# Computed swaps in an antibody Fv against a *Streptomyces* acyl carrier protein

The target is an acyl carrier protein from *Streptomyces*, and the binder is an antibody Fv with a heavy chain (HC) and a light chain (LC). The surface it covers joins two helical stretches, around L9, Q12 and I13 and around E57, E58 and L59, to the loop residues G60 and H61 and the chain ends at M1, S2 and P86. This face is mostly nonpolar, with an acidic patch at E57 and E58. All structures and outcomes here are computed; no assay has tested them.

Target sequence: MSNAQVTGLEQQIQAVLVSAIADDLEVDPQTIDQDARFTDLGLDSAGLIAVSAQVSEELGHEVGTEEFFEHVSVTELARHLAGRTP

Starting binder: VH: QVQLQQSGPELVRPGVSVKISCKGSGYSSANVYLHWVKQSHAESLEWIGVIQLSDGDTNYNQKFKDKATMTVDISSSTAYLELARLTSEDSAIYYCARNYLLTQALGYWGQGTLVTVSS VL: DIVMTQTPKFLLVSAGDKVTITCKASQSIGNYLTWYQQKPGQSPKLLIYYASNRQTGVPDRFTGSGYGTDFTFTISTVQAEDLAVYFCQQHYDDTWTFGGGTKVEIK

Structure prediction before any mutation:
């Protein structure tokens, strides 16, 4: 499956991040500005912890809250995670 | 919590078809890949294929292309595996499993559905 | 298809022993190899992803290594609860394949 069906991995990770943020904020995922800083989207500390946990579970690899401070938007973090394949 | 609940055991005659189900719960994302795996005995796992739950797109192991049909009911988050023209070689436990997006590892497994084809 | 040759097929060991299981791929698969444990009457459980990474909650006595064609799975100090069949599985190409399994029994 690595060669066949993981097209647009960065885009799929973006969708995971957007869905987790939208669930926490209780908003329509389409309203999430993917280039905005996570703190500007209205996520508080508890929200970041919850989003980090949900994203880690969906990806199968731990994404700590520190990564959200190092890659401050959906676009930036998804690009980073997609480039981290072993 | 992601959970996969499969339909109950099937005892069928040769030559008929069987359709088994796998219902997921606890999903938070539309990007879900669901796999079907055949276990003929304790040391034999075979990958049948994968279906994307959001659109029903499939990729089959060529060995199973004429035997198995994977479908999804998107509204109920239920996947189906239909096995055609059953023979004794189709007797097995059939698992559904979901992979993690980044690692592609099968982290969530259904409890298995026993299919027994009586001669 | 990529053939995964898993050895040995069977191990009878004492608690505290080191268990070593190998998988050999018929062509290079990089590190696209996963290890599963299946206890009697249970579904398979993910232990190791990408050849060497322990899944969350897996005890550190379980380790994996390898790259390319030759892969090793080790239980450093086997415990009674580790009685299971162990499988390797490649996800490098479009058709995923499993090794033939290794049954580990504790005497």
């Amino acid at each position: 499956m690595s060669n066949a069906q993981v097209t647009g991995l960065e885009q799929q990770i973006q969708a995971v991040l957007v869905s987790a943020i939208a669930d926490d904020l209780e908003v329509d995922p389409q309203t999430i500005d993917q280039d905005a800083r996570f703190t500007d989207l209205g996520l508080d500390s508890a929200g970041l912890i919850a989003v980090s946990a949900q994203v880690s579970e969906e990806l199968g690899h731990e994404v700590g809250t520190e990564e959200f401070f190092e890659h401050v938007s959906v676009t930036e973090l998804a690009r980073h995670l997609a480039g981290r394949t072993p | 919590q992601v959970q996969l609940q499969q339909s109950g055991p099937e005892l069928v005659r040769p030559g008929v078809s069987v359709k088994i189900s796998c219902k997921g719960s606890g999903y938070s994302s539309a990007n879900v890949y669901l796999h079907w795996v055949k276990q003929s005995h304790a040391e034999s796992l075979e990958w049948i294929g994968v279906i994307q739950l959001s659109d029903g797109d499939t990729n089959y192991n060529q060995k199973f292309k004429d035997k198995a049909t994977m479908t999804v009911d998107i509204s109920s988050s239920t996947a189906y595996l239909e096995l055609a023209r059953l023979t004794s070689e189709d007797s097995a436990i059939y698992y559904c499993a979901r992979n993690y997006l980044l690692t592609q590892a099968l982290g969530y497994w259904g409890q298995g559905t026993l299919v027994t084809v009586s001669s | 298809d990529i053939v995964m040759t898993q050895t040995p097929k069977f191990l009878l060991v004492s608690a505290g022993d080191k268990v070593t299981i190998t998988c050999k791929a018929s062509q290079s698969i990089g590190n696209y190899l996963t290890w599963y444990q299946q206890k009697p009457g249970q579904s398979p459980k993910l232990l190791i992803y990408y050849a060497s990474n322990r899944q969350t909650g897996v005890p550190d006595r379980f380790t994996g290594s390898g790259y390319g064609t030759d892969f090793t799975f080790t239980i450093s100090t086997v415990q009674a609860e580790d009685l299971a069949v162990y499988f390797c599985q490649q996800h490098y190409d479009d058709t995923w394949t499993f090794g033939g399994g290794t049954k580990v029994e504790i005497k």

Residues are numbered sequentially along each chain. In the starting model, HC CDR-H3 does most of the work. Y100 lies against target E57, L59 and G60, L101 against L9, Q12, I13 and L59, and L102 against L59. The backbones of L101, L102 and T103 hydrogen-bond with the target backbone at E58 and L59. HC S28 and Y108 hydrogen-bond to E58 and E57. On the light chain, Y49 bonds to H61, Y50 covers P86 and W96 covers M1. This design is the first reference, and each round is compared with the reference then in force.

## HC Y100→A, HC Y108→P, LC D93→S

It is the HC Y100→A, HC Y108→P, LC D93→S variant whose binding is assessed here, and that binding is predicted to be far weaker than the reference's. The reference stays. Y100 covers E57, L59 and G60, Y108 hydrogen-bonds to E57, and LC D93 in CDR-L3 only grazes M1 and S2. The model gives no dependable placement for the replacements. Losing two tyrosines probably costs contact surface, but the swaps are not separated.

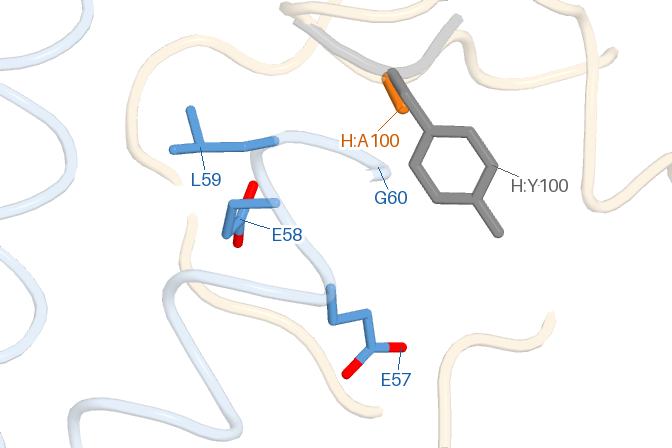
HC Y100→A beside target E57, E58, L59 and G60, with the old side chain in gray, the new one in orange and the target in blue. Only one of the repeated predictions is pictured each time, with dashes for its possible hydrogen bonds; the text counts only contacts that most of the models share.

## HC S29→N, HC D57→T, LC Y49→I

For the binder carrying HC S29→N, HC D57→T and LC Y49→I, the predicted association with the target is strongly disfavored relative to the reference, which is kept. S29 in CDR-H1 touches E58 only lightly, and D57 in CDR-H2 has no lasting contact. Framework residue LC Y49 hydrogen-bonds to H61. Isoleucine's side chain cannot hydrogen-bond, a plausible part of the loss, though the new pose is too uncertain to confirm it.

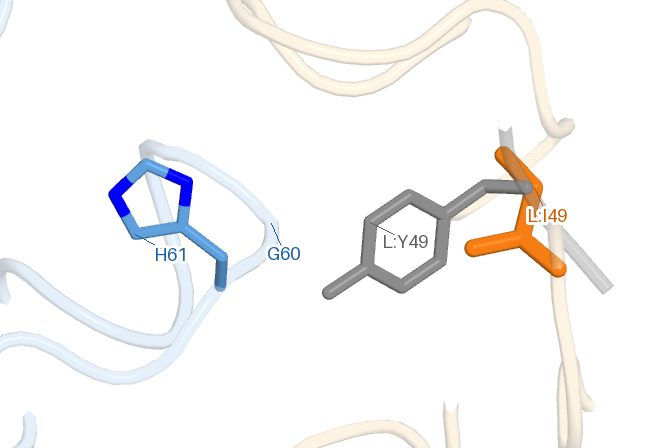
LC Y49→I near target G60 and H61.

## LC Y49→L, LC D93→E

In silico, the affinity of the LC Y49→L, LC D93→E variant declines sharply relative to the reference, which remains in place. Leucine, like isoleucine, offers no side-chain partner for H61, and that may contribute. D93→E keeps the negative charge on a longer side chain, at a position with only slight contact to M1 and S2. No reliable arrangement emerges, so the share of each swap is unknown.

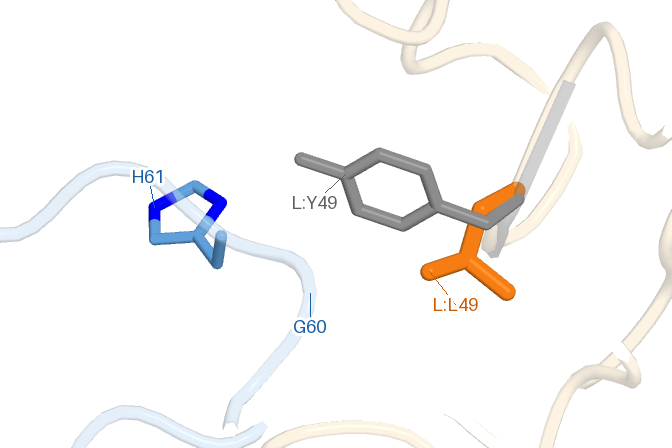
LC Y49→L laid onto the earlier design's pose, near target G60 and H61.

## LC Y92→R, LC D93→K

If LC Y92→R and LC D93→K go ahead, the reference is predicted to be the better binder by a wide margin, so it is not replaced. Both positions are in CDR-L3, facing the target's first residues. Y92 reaches S2 through its backbone, a bond that a new side chain need not abolish. The pair does bring in two positive charges and remove a negative one, but without a trustworthy pose the contacts do not explain the result.

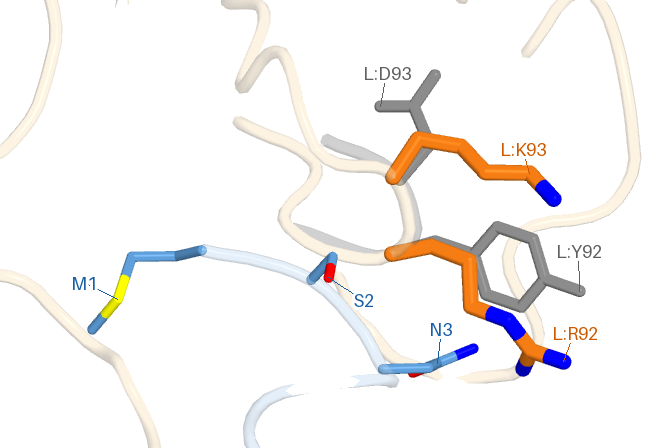
LC Y92→R and LC D93→K near target M1, S2 and N3.

## HC N31→D, HC N59→S, LC D93→Q

With HC N31→D, HC N59→S and LC D93→Q, predicted binding holds roughly steady versus the reference, which is retained. D31 in CDR-H1 gains a backbone hydrogen bond to Q12, and LC Q93 gains backbone-to-backbone bonds with M1 and S2. Against that, S59 in CDR-H2 loses a faint contact with Q5. In CDR-H3, Y100 no longer covers E57, and the backbone bonds from L101 to E58 and T103 to L59 disappear. Gains and losses may simply offset each other.

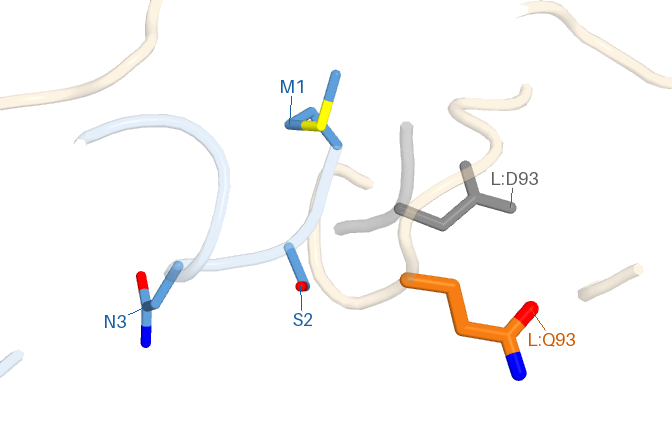
LC D93→Q near target M1, S2 and N3.

## HC N31→Y, HC Q52→L, HC Y108→P

It is the HC N31→Y, HC Q52→L, HC Y108→P variant whose binding is assessed here, and that binding is predicted to be stronger than the reference's. All three swaps are carried forward in a new reference. Where N31 merely grazed Q12, Y31 lies against Q12 and A15, probably because its larger aromatic side chain offers more surface. L52 touches nothing steadily, as Q52 did, and P108 gives up the bond to E57. Nearby, S28 now covers Q54 and adds a backbone bond to E58, and S29 meets V16, while L101 loses L9. The swaps are not isolated from one another.

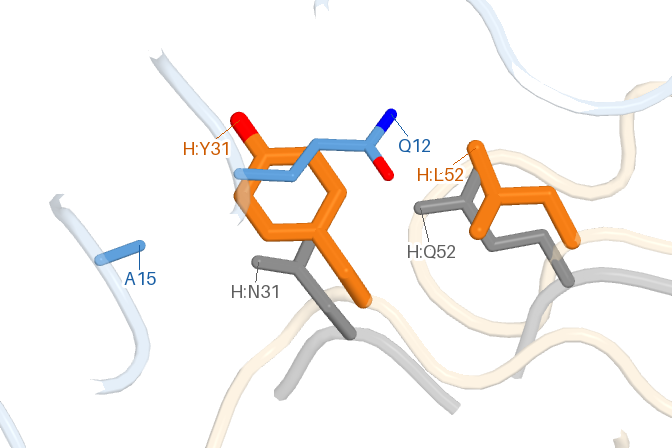
HC N31→Y and HC Q52→L near target Q12 and A15.

## HC S29→D, HC L101→M, LC Y32→L

For the binder carrying HC S29→D, HC L101→M and LC Y32→L, predicted association is heavily disfavored relative to the reference, which stands. In that reference S29 rests on V16, and L101 covers Q12 and L59 while its backbone pairs with E58. LC Y32 in CDR-L1 covers N3 and hydrogen-bonds to the P86 backbone. Leucine cannot supply that side-chain bond, one possible cost among three, and no replacement contact can be read with confidence.

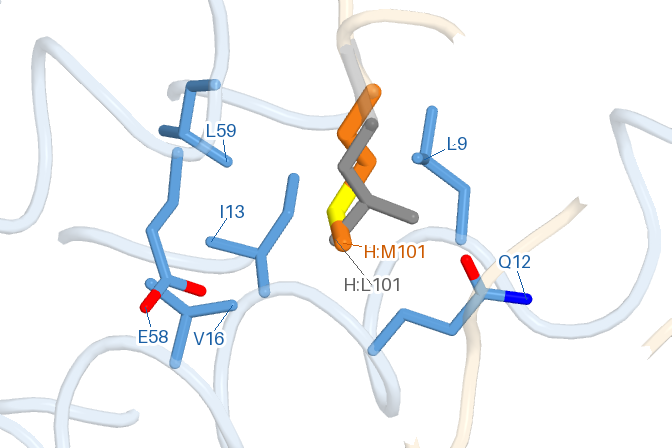
HC L101→M among target L9, Q12, I13, V16, E58 and L59.

## LC Y32→D, LC Y50→A, LC Q55→R

In silico, the affinity of the LC Y32→D, LC Y50→A, LC Q55→R variant declines relative to the reference, which is unchanged. D32 trades its contacts with N3 and P86 for a bond to the M1 backbone. A50 no longer covers P86, and R55 loses a slight touch on G60. On the heavy chain, L101 regains L9, but S28 loses Q54 and its bonds to E58. Removing two aromatic side chains probably leaves the chain ends less well covered.

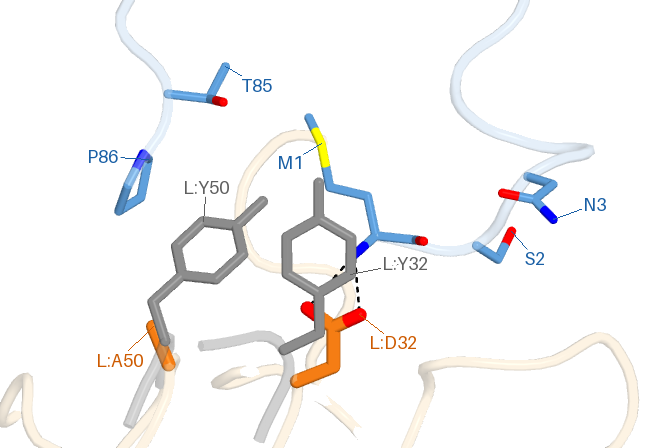
LC Y32→D and LC Y50→A near target M1, S2, N3, T85 and P86.

## HC V32→L, HC Y100→A

If HC V32→L and HC Y100→A go ahead, the reference is predicted to be the better binder, and it keeps its place. Position 32 has no steady contact before or after. A100 only skims E58, L59 and G60, as expected of a much smaller side chain. V2 gains a backbone bond to E57, and L102 reaches L9 and I13. Set against these are the losses of S28 on Q54, the R98 salt bridge with E57 and the T103 backbone bond with L59.

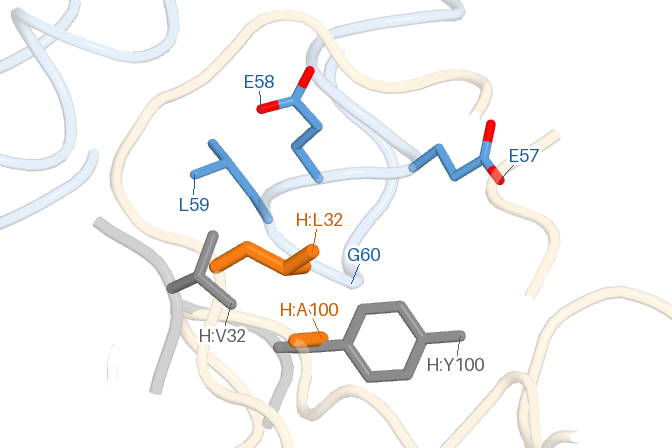
HC Y100→A and HC V32→L near target E57, E58, L59 and G60.

## HC Y100→V, HC L101→I

With HC Y100→V and HC L101→I, predicted binding deteriorates greatly versus the reference, which is not displaced. Valine lacks tyrosine's aromatic ring, so it probably covers E57, L59 and G60 less well. L101→I is a subtler change, keeping both size and nonpolar character at the contact with Q12 and L59. The model settles on no clear pose, and the two effects cannot be divided.

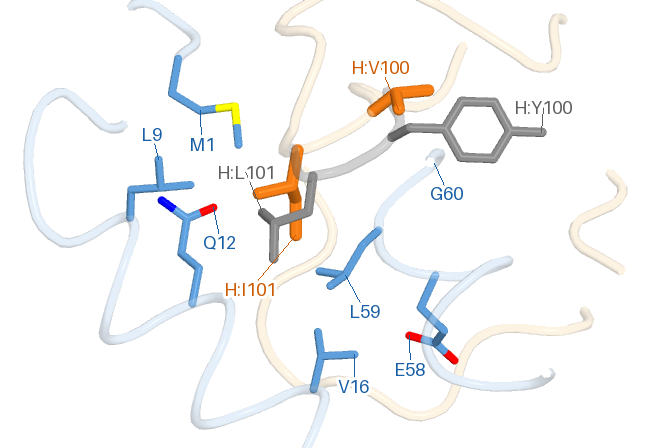
HC L101→I and HC Y100→V among target M1, L9, Q12, V16, E58, L59 and G60.

## HC R98→H, HC Y100→T, LC Y32→T

It is the HC R98→H, HC Y100→T, LC Y32→T variant whose binding is assessed here, and that binding is predicted to be far weaker than the reference's. The reference holds. R98 forms salt bridges with E57 and E58, and histidine is less dependably positive, which may weaken that pairing. Threonine also replaces two tyrosines that touch the target, one on each chain. The resulting pose is unclear, so blame cannot be assigned.

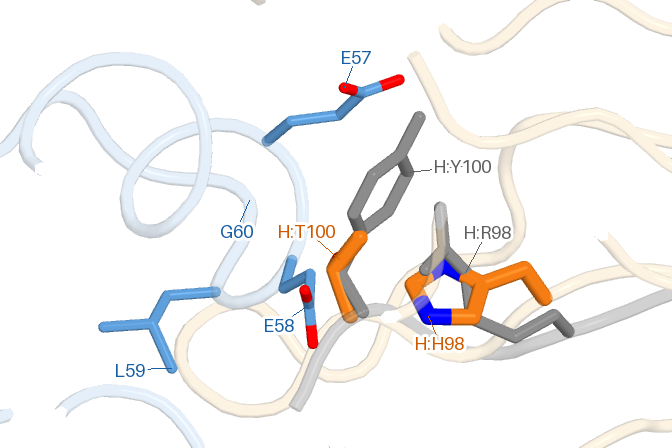
HC Y100→T and HC R98→H near target E57, E58, L59 and G60.

## HC Y31→F, HC Y100→A, HC L101→I

For the binder carrying HC Y31→F, HC Y100→A and HC L101→I, predicted association is strongly disfavored relative to the reference, which is left as it is. F31 keeps an aromatic ring for Q12 and A15 but drops the hydroxyl. The shrinkage at Y100 is the more obvious loss of surface, though this is only an inference, since no firm contacts are modelled for any of the three.

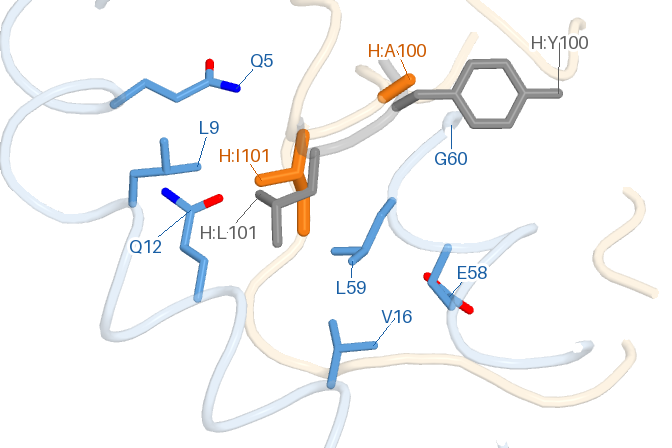
HC L101→I and HC Y100→A among target Q5, L9, Q12, V16, E58, L59 and G60.

## HC S28→T, HC S29→A, HC Y33→N

In silico, the affinity of the HC S28→T, HC S29→A, HC Y33→N variant declines steeply relative to the reference, which persists. T28 keeps a hydrogen bond to E58 but loses the backbone bonds to S19 and E58 and its contact with Q54. A29 leaves V16. N33 still bonds to Q12 and now meets Q5. Elsewhere Y31 loses Q12, R98 loses its salt bridge with E57, and L102 loses T85. The broad loss of contacts fits the decline, without showing which swap drives it.

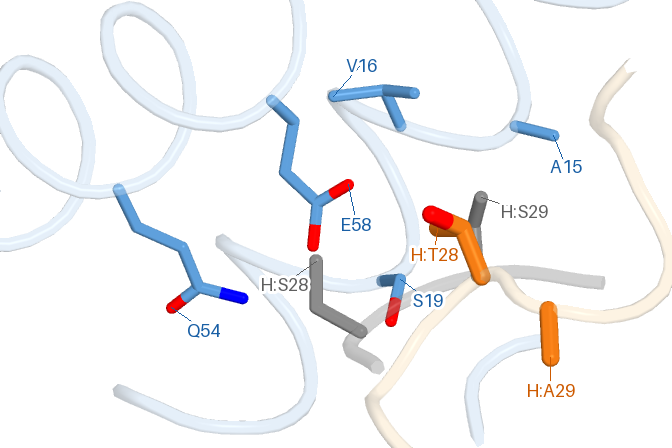
HC S28→T and HC S29→A near target A15, V16, S19, Q54 and E58.

## HC Y31→F, HC L102→F, LC Y92→N

If HC Y31→F, HC L102→F and LC Y92→N go ahead, the reference is predicted to be much the better binder, so it stays in force. L102 covers L59, H61 and T85 and pairs with L59 through its backbone. Phenylalanine is bulkier and may fit poorly there. LC Y92 makes only light contact with S2 and N3. The pose is unresolved, and the three swaps remain entangled.

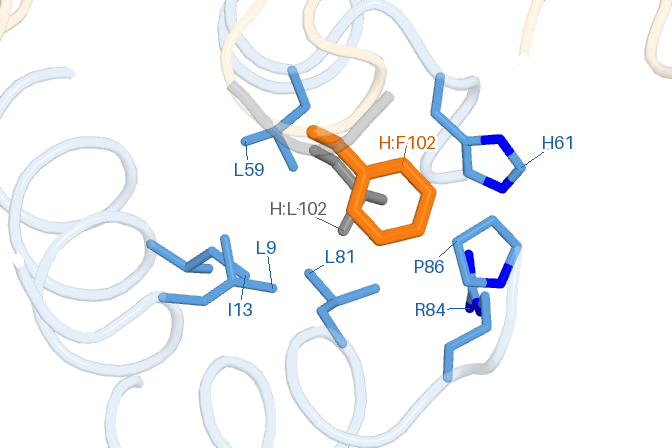
HC L102→F among target L9, I13, L59, H61, L81, R84 and P86.

## HC Y100→H, LC D93→S

With HC Y100→H and LC D93→S, predicted binding deteriorates markedly versus the reference, which is preserved. Histidine is aromatic but smaller and more polar than tyrosine, so it may cover E57, L59 and G60 less fully. LC D93 now only brushes Q5. No settled pose is available to test that reading.

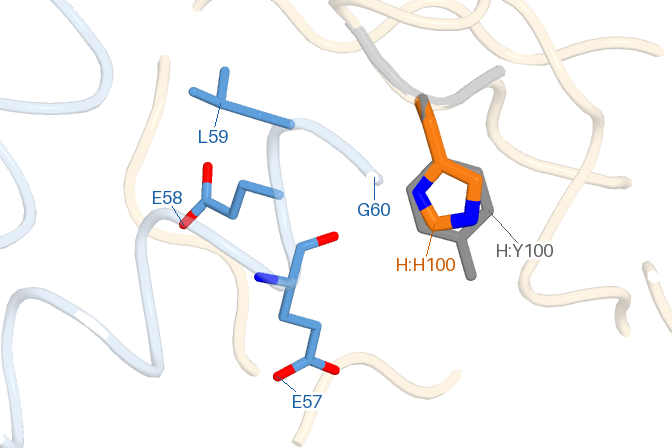
HC Y100→H near target E57, E58, L59 and G60.

## HC N99→S, HC L106→F

It is the HC N99→S, HC L106→F variant whose binding is assessed here, and that binding is predicted to be stronger than the reference's. Both swaps are adopted. Neither CDR-H3 position touches the target steadily before or after, so direct contact does not explain the gain. Around them, S29 adds a backbone bond to E58, Q104 bonds to the N3 backbone, and LC W96 covers N3. An indirect effect on the loop is possible but unproven.

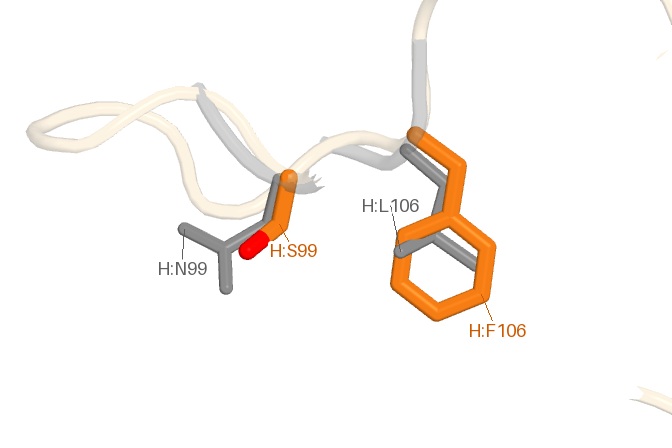
HC N99→S and HC L106→F, with no target residue close enough to be drawn.

## The best design

The overall best is this last variant, predicted to bind far better than the starting design. It carries HC N31→Y, Q52→L, N99→S, L106→F and Y108→P, with the light chain unchanged.

Final binder: VH: QVQLQQSGPELVRPGVSVKISCKGSGYSSAYVYLHWVKQSHAESLEWIGVILLSDGDTNYNQKFKDKATMTVDISSSTAYLELARLTSEDSAIYYCARSYLLTQAFGPWGQGTLVTVSS VL: DIVMTQTPKFLLVSAGDKVTITCKASQSIGNYLTWYQQKPGQSPKLLIYYASNRQTGVPDRFTGSGYGTDFTFTISTVQAEDLAVYFCQQHYDDTWTFGGGTKVEIK

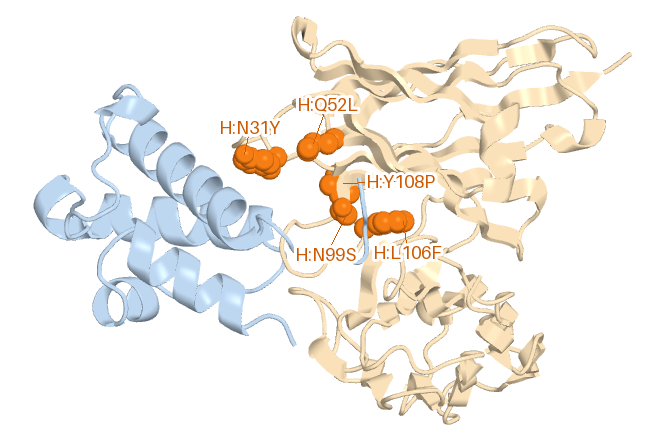
The whole final complex, with the target in pale blue, the binder in pale orange and the side chains that differ from the start as orange spheres.

## What this target wants from a binder

The predictions favor a nonpolar CDR-H3 with a large aromatic residue at HC 100. Alanine, valine, threonine and histidine there all appear in weaker variants, though always with other swaps. Leucine looks worth keeping at HC 101 and 102, whose backbones also pair with E58 and L59, and arginine at HC 98 suits the acidic patch.

In CDR-H1, tyrosine at HC 31 accompanies a gain, aspartate an even result, and phenylalanine two large losses, never alone. Small, polar serines at HC 28 and 29 serve E58, Q54 and V16 in the final model.

On the light chain, tyrosines at 32, 49 and 50 are the safer choice for N3, H61 and the P86 end. LC D93 is less clear: glutamine came with an even result, while serine, glutamate and lysine came with large losses.

What to avoid, on this evidence, is trimming the aromatic contacts or replacing LC Y49 with a purely nonpolar side chain. Proline at HC 108 appears in both a poor and an improved variant, so it is not ruinous by itself. The gain with HC S99 and F106 suggests that residues away from the target also deserve attention.